Engineer: The target is the NTP pyrophosphohydrolase MazG putative catalytic core domain-containing protein from Tenacibaculum.

Target sequence: MTENEAIQKIQEELVKAESKHPFWPTDILHQIAIVNEESGEATRAALQYQYEKGELKEVQTELIQTAAMCIRMLKNLDL

Starting minibinder: SVAEVVAILKFILQFAQNINILEAYANELEASGEVPPEEVKWLKDSVERQKKILKEQTDIVVRNTDTSPPEIQALLAELAA

Predicted starting complex, target first:
């Protein structure tokens, strides 16, 4: 996967996530908890790859979801 | 190796400790009344989903490794707390 391909997939995931869950919490620790949850899924997928013949594509999917939530949080920071 | 399993379980334990902090924080937000009840419920639901993810991570390690060593048993006890 190239850098540009990764950016494109992350943007597509961001659109999907905002459509599915249009509301975003106001509390900053709640916002980081959403990112933490996605990172936990990526860890689970990596463990499945390492130990249980899980697919690298599942790790990729969870990383794309994590990156999309990072962007969503950044867009909602009031700086 | 035992060292590898210990390292993986210590990594997972950090996630468990973060979940405990978030759960305590969700309870404080509820008590404060500073945010809408639906937002508190959303955070609590996320905490419960993360506990389920933690269990999935732990179960993968347990069913695929030799967990009999005492050091590994001690880490599993911390995860269960």
């Amino acid at each position: 996967m190239t850098e540009n391909e990764a950016i494109q997939k992350i943007q597509e995931e961001l659109v999907k996530a905002e459509s599915k869950h249009p509301f975003w919490p106001t509390d900053i620790l709640h916002q980081i908890a959403i990112v933490n949850e996605e990172s936990g899924e990526a860890t689970r997928a990596a463990l499945q790859y390492q130990y249980e013949k899980g697919e690298l594509k599942e790790v990729q999917t969870e990383l794309i979801q994590t990156a999309a939530m990072c962007i969503r949080m950044l867009k909602n920071l009031d700086l | 190796s035992v060292a590898e399993v210990v390292a993986i379980l210590k990594f997972i334990l950090q996630f468990a400790q973060n979940i405990n902090i978030l759960e305590a924080y969700a309870n404080e937000l509820e008590a404060s009344g500073e945010v809408p009840p639906e937002e508190v419920k959303w955070l609590k639901d996320s905490v419960e989903r993360q506990k389920k993810i933690l269990k999935e991570q732990t179960d993968i390690v347990v069913r695929n490794t030799d967990t009999s060593p005492p050091e590994i048993q001690a880490l599993l006890a911390e995860l269960a707390a």

Analyst: Every structure and binding outcome here comes from prediction, not measurement.

Engineer: Should the binder's Trp42 to Ala be considered a gain-of-binding mutant?

Analyst: No, predicted binding is neutral. Trp42, on helix 2, lies against the target's Phe23, Trp24, Pro25 and His30, while Ala only grazes His30. The binder's Glu39 picks up contact with Phe23, which may offset some of the loss. The parent sequence keeps Trp.

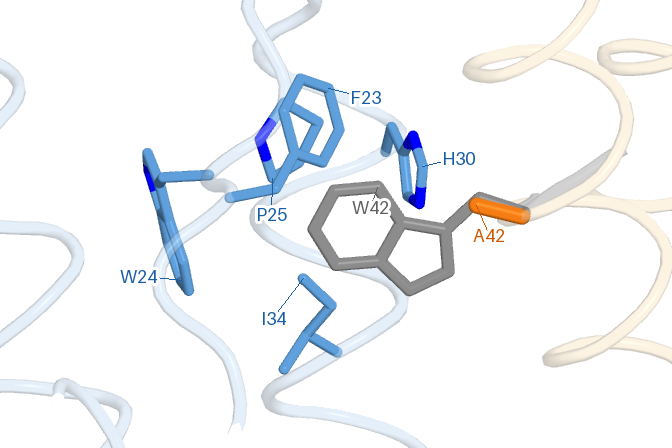
Trp42 to Ala near target Phe23, Trp24, Pro25 and His30, with the old side chain gray, the new one orange and target residues blue. Each close-up shows one of several predicted models, with close polar atoms joined by dashes; the discussion ignores those that don't recur across predictions.

Engineer: Tell me plainly whether Arg63 to Lys helps or harms binding.

Analyst: Neither, really, in the prediction. Arg63, late in helix 2, forms a salt bridge with the target's Glu52, which the shorter Lys hardly reaches. That bridge appears dispensable, though Arg stays.

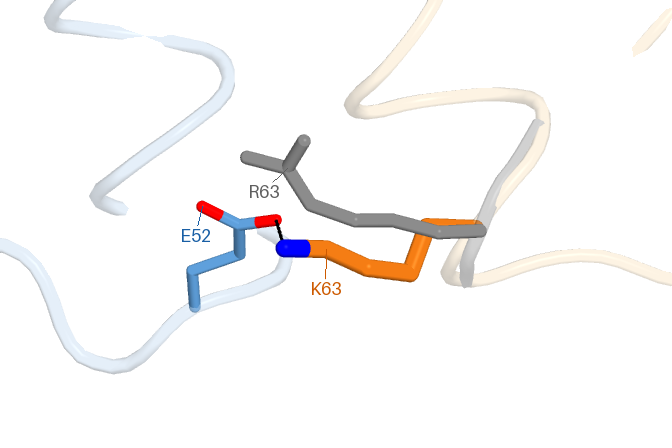
Arg63 to Lys beside target Glu52.

Engineer: What is the expected binding outcome of Leu43 to Phe?

Analyst: Probably improved binding. From helix 2, Leu rests on the target's His30, and Phe keeps that contact while also reaching Ala33. The larger ring plausibly covers more of this patch. Phe43 joins the parent sequence.

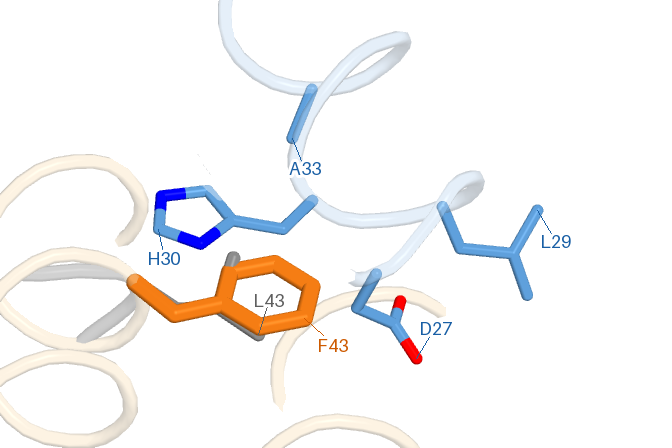
Leu43 to Phe among target Asp27, Leu29, His30 and Ala33.

Engineer: Does Tyr25 to Thr with Ile53 to Gln count as a gain?

Analyst: No, it is predicted to lose binding. On helix 1, Thr25 still touches the target's Leu29 but gives up Tyr's hydrogen bond and packing with Asp27. On helix 2, Ile53 lies over the target's Gly40 and Glu41; Gln stays on Gly40 and hydrogen-bonds to Glu41 and the Glu37 backbone. The binder's Phe15 also loses its contacts. Either swap could be responsible, and neither is kept.

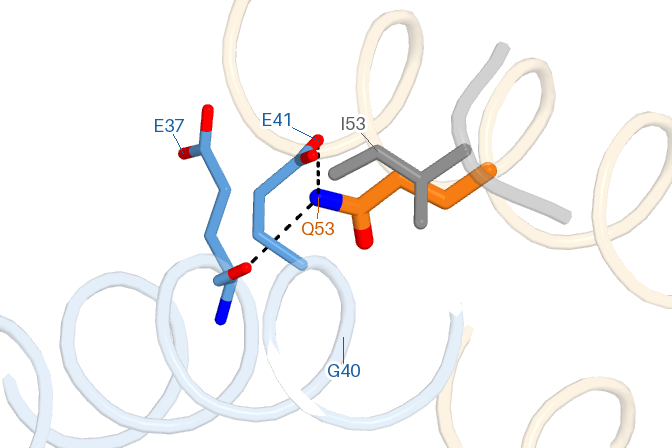
Ile53 to Gln near target Glu37, Gly40 and Glu41.

Engineer: Does Ile53 to Lys, on its own, help or harm?

Analyst: It harms predicted binding severely. Lys forms a salt bridge with the target's Glu41 but leaves Gly40. Glycine exposes a flat stretch of helix that a branched hydrocarbon can cover, and the charge pair apparently cannot replace that fit. Ile stays.

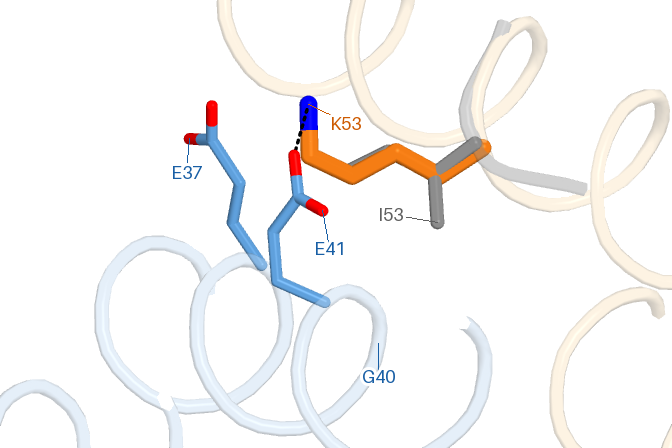
Ile53 to Lys near target Glu37, Gly40 and Glu41.

Engineer: What should I expect from Phe43 to Thr with Gln57 to Ile?

Analyst: Probably greatly diminished binding. The new Thr hydrogen-bonds to the target's His30 but falls short of Ala33. Ile57, on helix 2, preserves packing against the target's Thr43, Arg44 and Leu47, yet cannot make Gln's hydrogen bond to the Gly40 backbone. Both losses may matter, and the parent sequence stands.

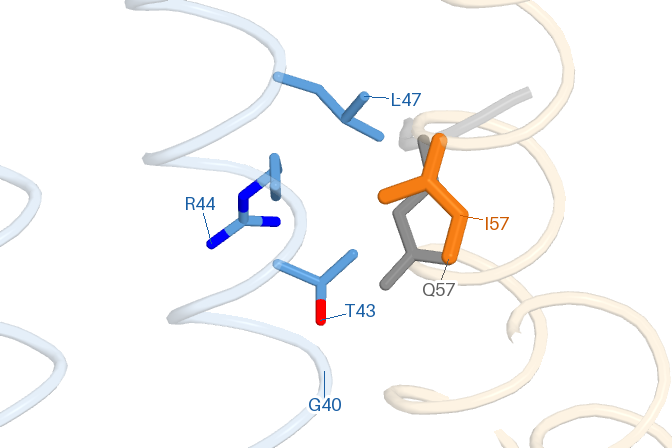
Gln57 to Ile among target Gly40, Thr43, Arg44 and Leu47.

Engineer: Is Ser46 to Asn with Ile53 to Asn a gain-of-binding mutant?

Analyst: No, modelled binding is neutral. Asn46, on helix 2, retains Ser's hydrogen bond to the target's Glu37 and adds contact with Ala33. Asn53 exchanges Ile's packing for a hydrogen bond to the target's Gly40 backbone. A small polar residue thus seems tolerable at 53, at least in this pairing. Neither swap is carried forward.

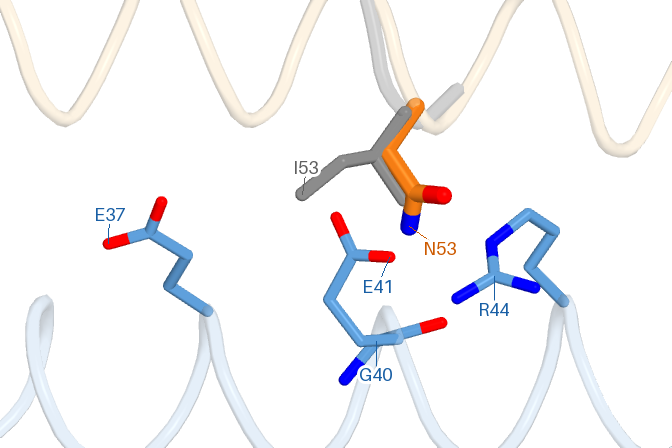
Ile53 to Asn near target Glu37, Gly40, Glu41 and Arg44.

Engineer: Tell me whether Asn18 to Asp with Gln50 to Phe helps or harms.

Analyst: It harms predicted binding. Asn18, on helix 1, brushes the target's Asn36, while Asp has no lasting contact. Gln50, on helix 2, hydrogen-bonds to the target's Asn36 and Ala33 backbone; Phe lies against Asn36 and Glu37 but makes neither bond. The binder's Phe15 and Phe43 lose contacts too. The ring may suit this polar spot poorly, though its effect isn't isolated. Both swaps are dropped.

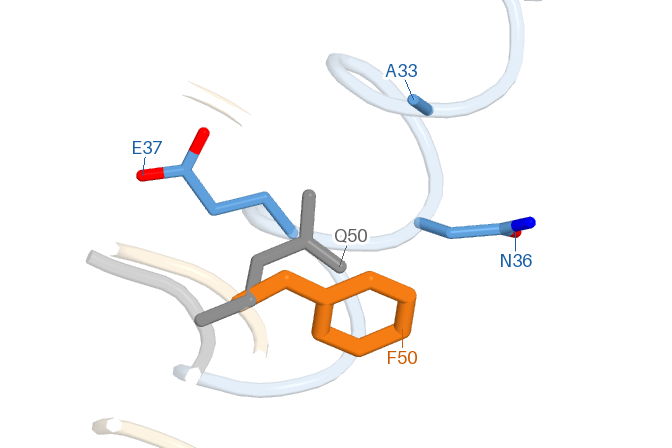
Gln50 to Phe beside target Ala33, Asn36 and Glu37.

Engineer: What is the expected outcome of Phe43 to Met with Glu56 to Ala?

Analyst: Probably unchanged binding. Met holds the target's His30 but lets go of Ala33. Ala56, on helix 2, removes a negative charge near the target's Glu41 and touches Arg44. The effects could cancel, or both could be small. The parent sequence is retained.

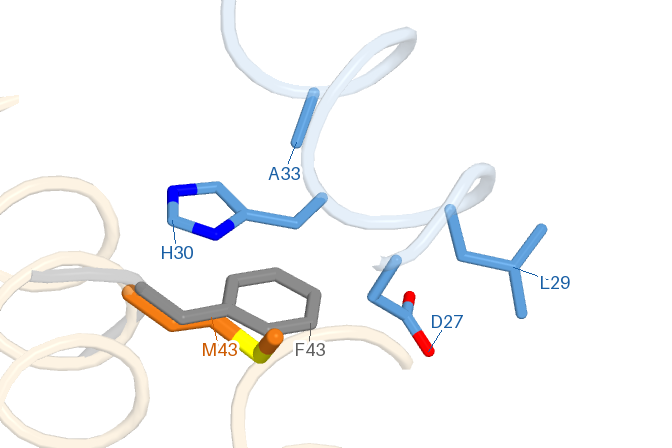
Phe43 to Met among target Asp27, Leu29, His30 and Ala33.

Engineer: Should Phe43 to Arg be considered a gain?

Analyst: No, it loses binding in the prediction. Arg stays on the target's His30 and forms a salt bridge with Asp27, but leaves Ala33. The binder's Leu29 and Glu39 also lose contacts with the target's loop. This position seems to prefer a nonpolar side chain even with an acid in reach, and Phe remains.

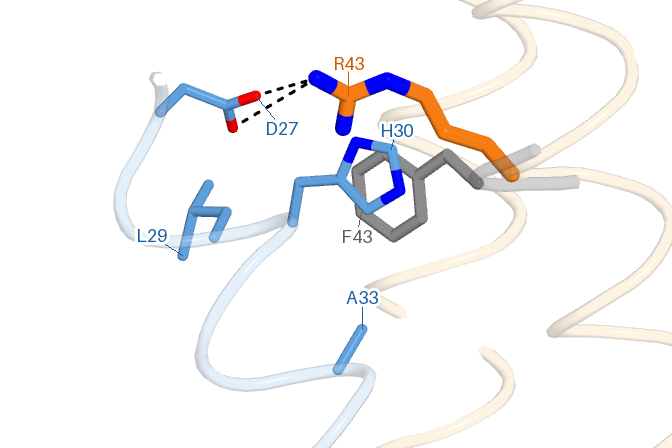
Phe43 to Arg among target Asp27, Leu29, His30 and Ala33.

Engineer: Does Phe15 to Ser with Ile53 to Arg help or harm?

Analyst: It harms computed binding. Phe15, on helix 1, covers the target's Asn36 and Gly40, whereas Ser finds no stable partner. Arg53, like Lys, pairs with the target's Glu41 and leaves Gly40. Uncovering that glycine from both helices is a plausible cause, but the swaps can't be weighed separately. Neither is kept.

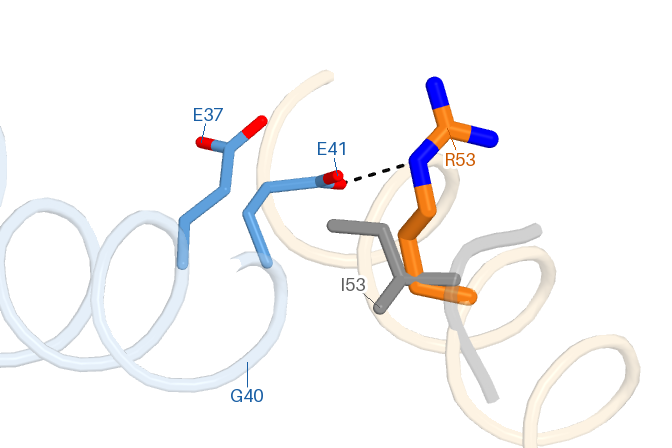
Ile53 to Arg near target Glu37, Gly40 and Glu41.

Engineer: What binding outcome is expected for Gln57 to Thr?

Analyst: Probably diminished binding. Thr still touches the target's Arg44 and Leu47, but loses Thr43 and the hydrogen bond to the Gly40 backbone. This single swap suggests that Gln's length and amide tip are useful, and Gln stays.

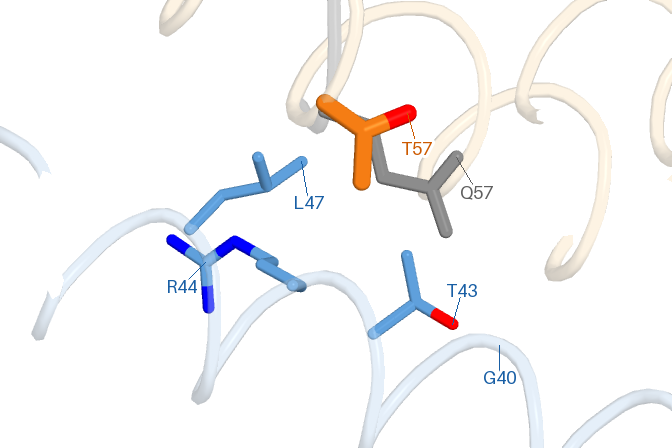
Gln57 to Thr among target Gly40, Thr43, Arg44 and Leu47.

Engineer: Would Phe43 to His with Arg49 to Lys gain binding?

Analyst: No, predicted binding falls sharply. The more polar His keeps the target's His30 but not Ala33, and the binder's Trp42 loses the target's Trp24. Lys49, on helix 2, preserves Arg's packing and salt bridge with the target's Glu37. These modest changes don't explain so large a drop. The parent sequence stands.

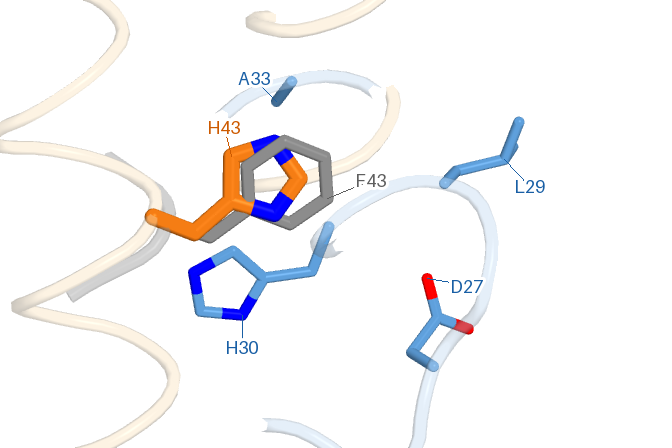
Phe43 to His among target Asp27, Leu29, His30 and Ala33.

Engineer: Plainly, does Ile12 to Trp help or harm?

Analyst: It harms predicted binding greatly. Ile12, on helix 1, only skims the target's Leu47. With Trp, the binder can't be placed reliably, so there are no new contacts to interpret. The bulky ring might disturb the binder's own packing, but that is conjecture. Ile stays.

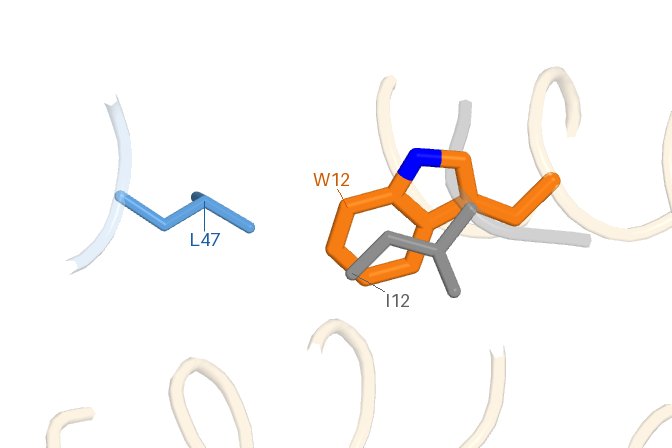
Ile12 to Trp beside target Leu47.

Engineer: What is the expected outcome of Phe11 to His with Tyr25 to Arg?

Analyst: Probably greatly improved binding. His11, on helix 1, keeps Phe's contact with the target's Thr43 and adds a hydrogen bond to it. Arg25 lies along the target's Asp27 and Leu29 as Tyr does, but replaces the hydrogen bond to Asp27 with a salt bridge. The binder's Leu22 also gains the target's Leu29 and Asn36. Each swap offers a polar match without sacrificing packing, which may explain their joint benefit. Both enter the parent sequence.

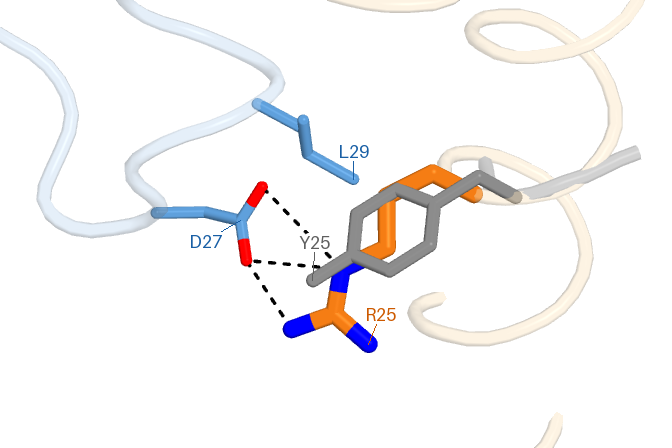
Tyr25 to Arg beside target Asp27 and Leu29.

Engineer: Should Leu22 to Met with Arg63 to Lys be considered a gain?

Analyst: No, predicted binding is neutral. Met22, on helix 1, keeps the target's Ala33 and Asn36 but loses its Leu29. Lys63 this time maintains the salt bridge with the target's Glu52. Both swaps largely preserve the existing chemistry, and neither is adopted.

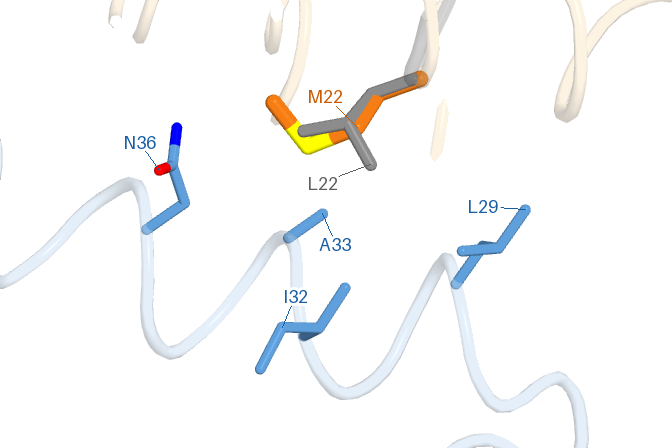
Leu22 to Met among target Leu29, Ile32, Ala33 and Asn36.

Engineer: Tell me whether Phe43 to Leu now helps or harms.

Analyst: Neither, really, as modelled. Phe here touches the target's Leu29, His30 and Ala33, and Leu only His30, while the binder's Asn18 gains a hydrogen bond to the target's Asn36. Phe's earlier advantage seems to depend on the surrounding sequence, for reasons the contacts don't settle. Phe43 stays.

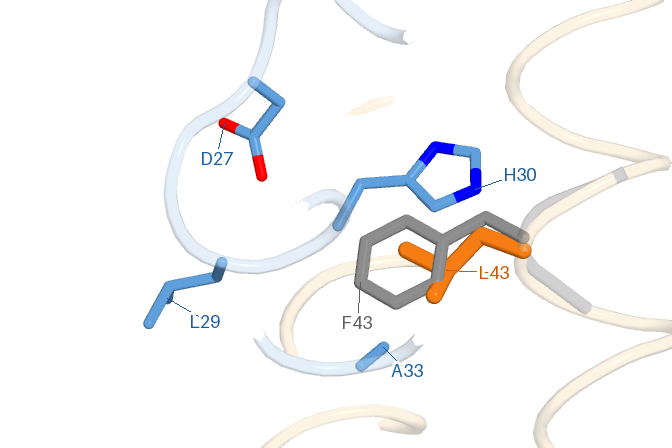
Phe43 to Leu among target Asp27, Leu29, His30 and Ala33.

Engineer: What is expected from Glu39 to Gly?

Analyst: Probably unchanged binding. In this parent sequence, Glu39 on helix 2 only brushes the target's Thr26 and His30, and Gly retains a faint contact with His30. There appears to be little to lose, though Glu is kept.

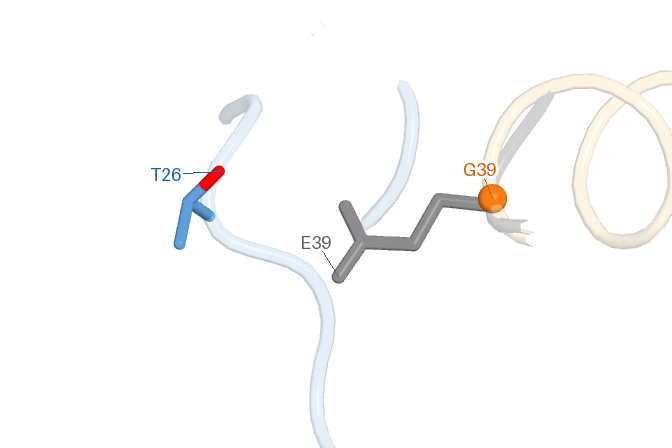
Glu39 to Gly beside target Thr26.

Engineer: Is Leu22 to Phe a gain-of-binding mutant?

Analyst: Yes, it is predicted to gain binding. Phe keeps the target's Ala33 and Asn36 and reaches Ile32 in place of Leu29. The binder's Asn18 also hydrogen-bonds to Asn36. A broad, rigid ring may cover this stretch of helix better than Leu or Met does. Phe22 is carried forward.

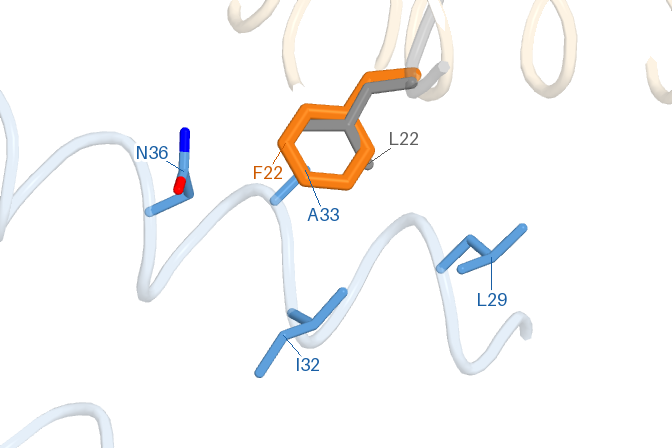
Leu22 to Phe among target Leu29, Ile32, Ala33 and Asn36.

Engineer: Which design ranks best overall?

Analyst: The one combining Phe11 to His, Leu22 to Phe, Tyr25 to Arg and Leu43 to Phe. Its predicted binding is far better than the starting design's, and its interface is modelled with confidence.

Its sequence: SVAEVVAILKHILQFAQNINIFEARANELEASGEVPPEEVKWFKDSVERQKKILKEQTDIVVRNTDTSPPEIQALLAELAA

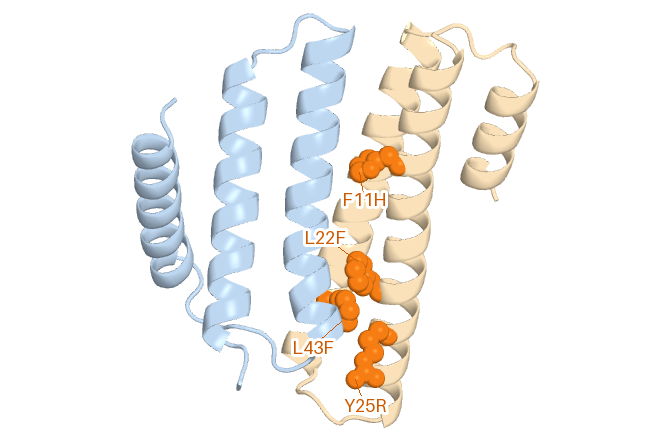
The whole final complex, with the target pale blue, the binder pale orange and side chains that differ from the start as orange spheres.

Engineer: What does this target want from a binder?

Analyst: The predictions favor polar partners that preserve close packing. On binder helix 1, that means His11 against the target's Thr43 and Arg25 against its Asp27, supported only as a pair, plus Phe22 over the target's Ile32, Ala33 and Asn36.

On helix 2, they favor a nonpolar residue at 43 against the target's His30, with Phe matching or beating Leu. The target's Gly40 seems central: the binder's Phe15 and Ile53 cover it, and Gln57 hydrogen-bonds to its backbone. The amide of binder Gln50 also looks worth keeping, though that evidence, like Phe15's, comes from a double mutant.

The predictions disfavor long, positively charged residues at binder position 53, Arg at 43, Thr at 57 and Trp at 12, while positions 39, 42 and 63 tolerate the swaps tried. Above all, they argue against adding a salt bridge at the cost of covering the target's Ala33 or Gly40.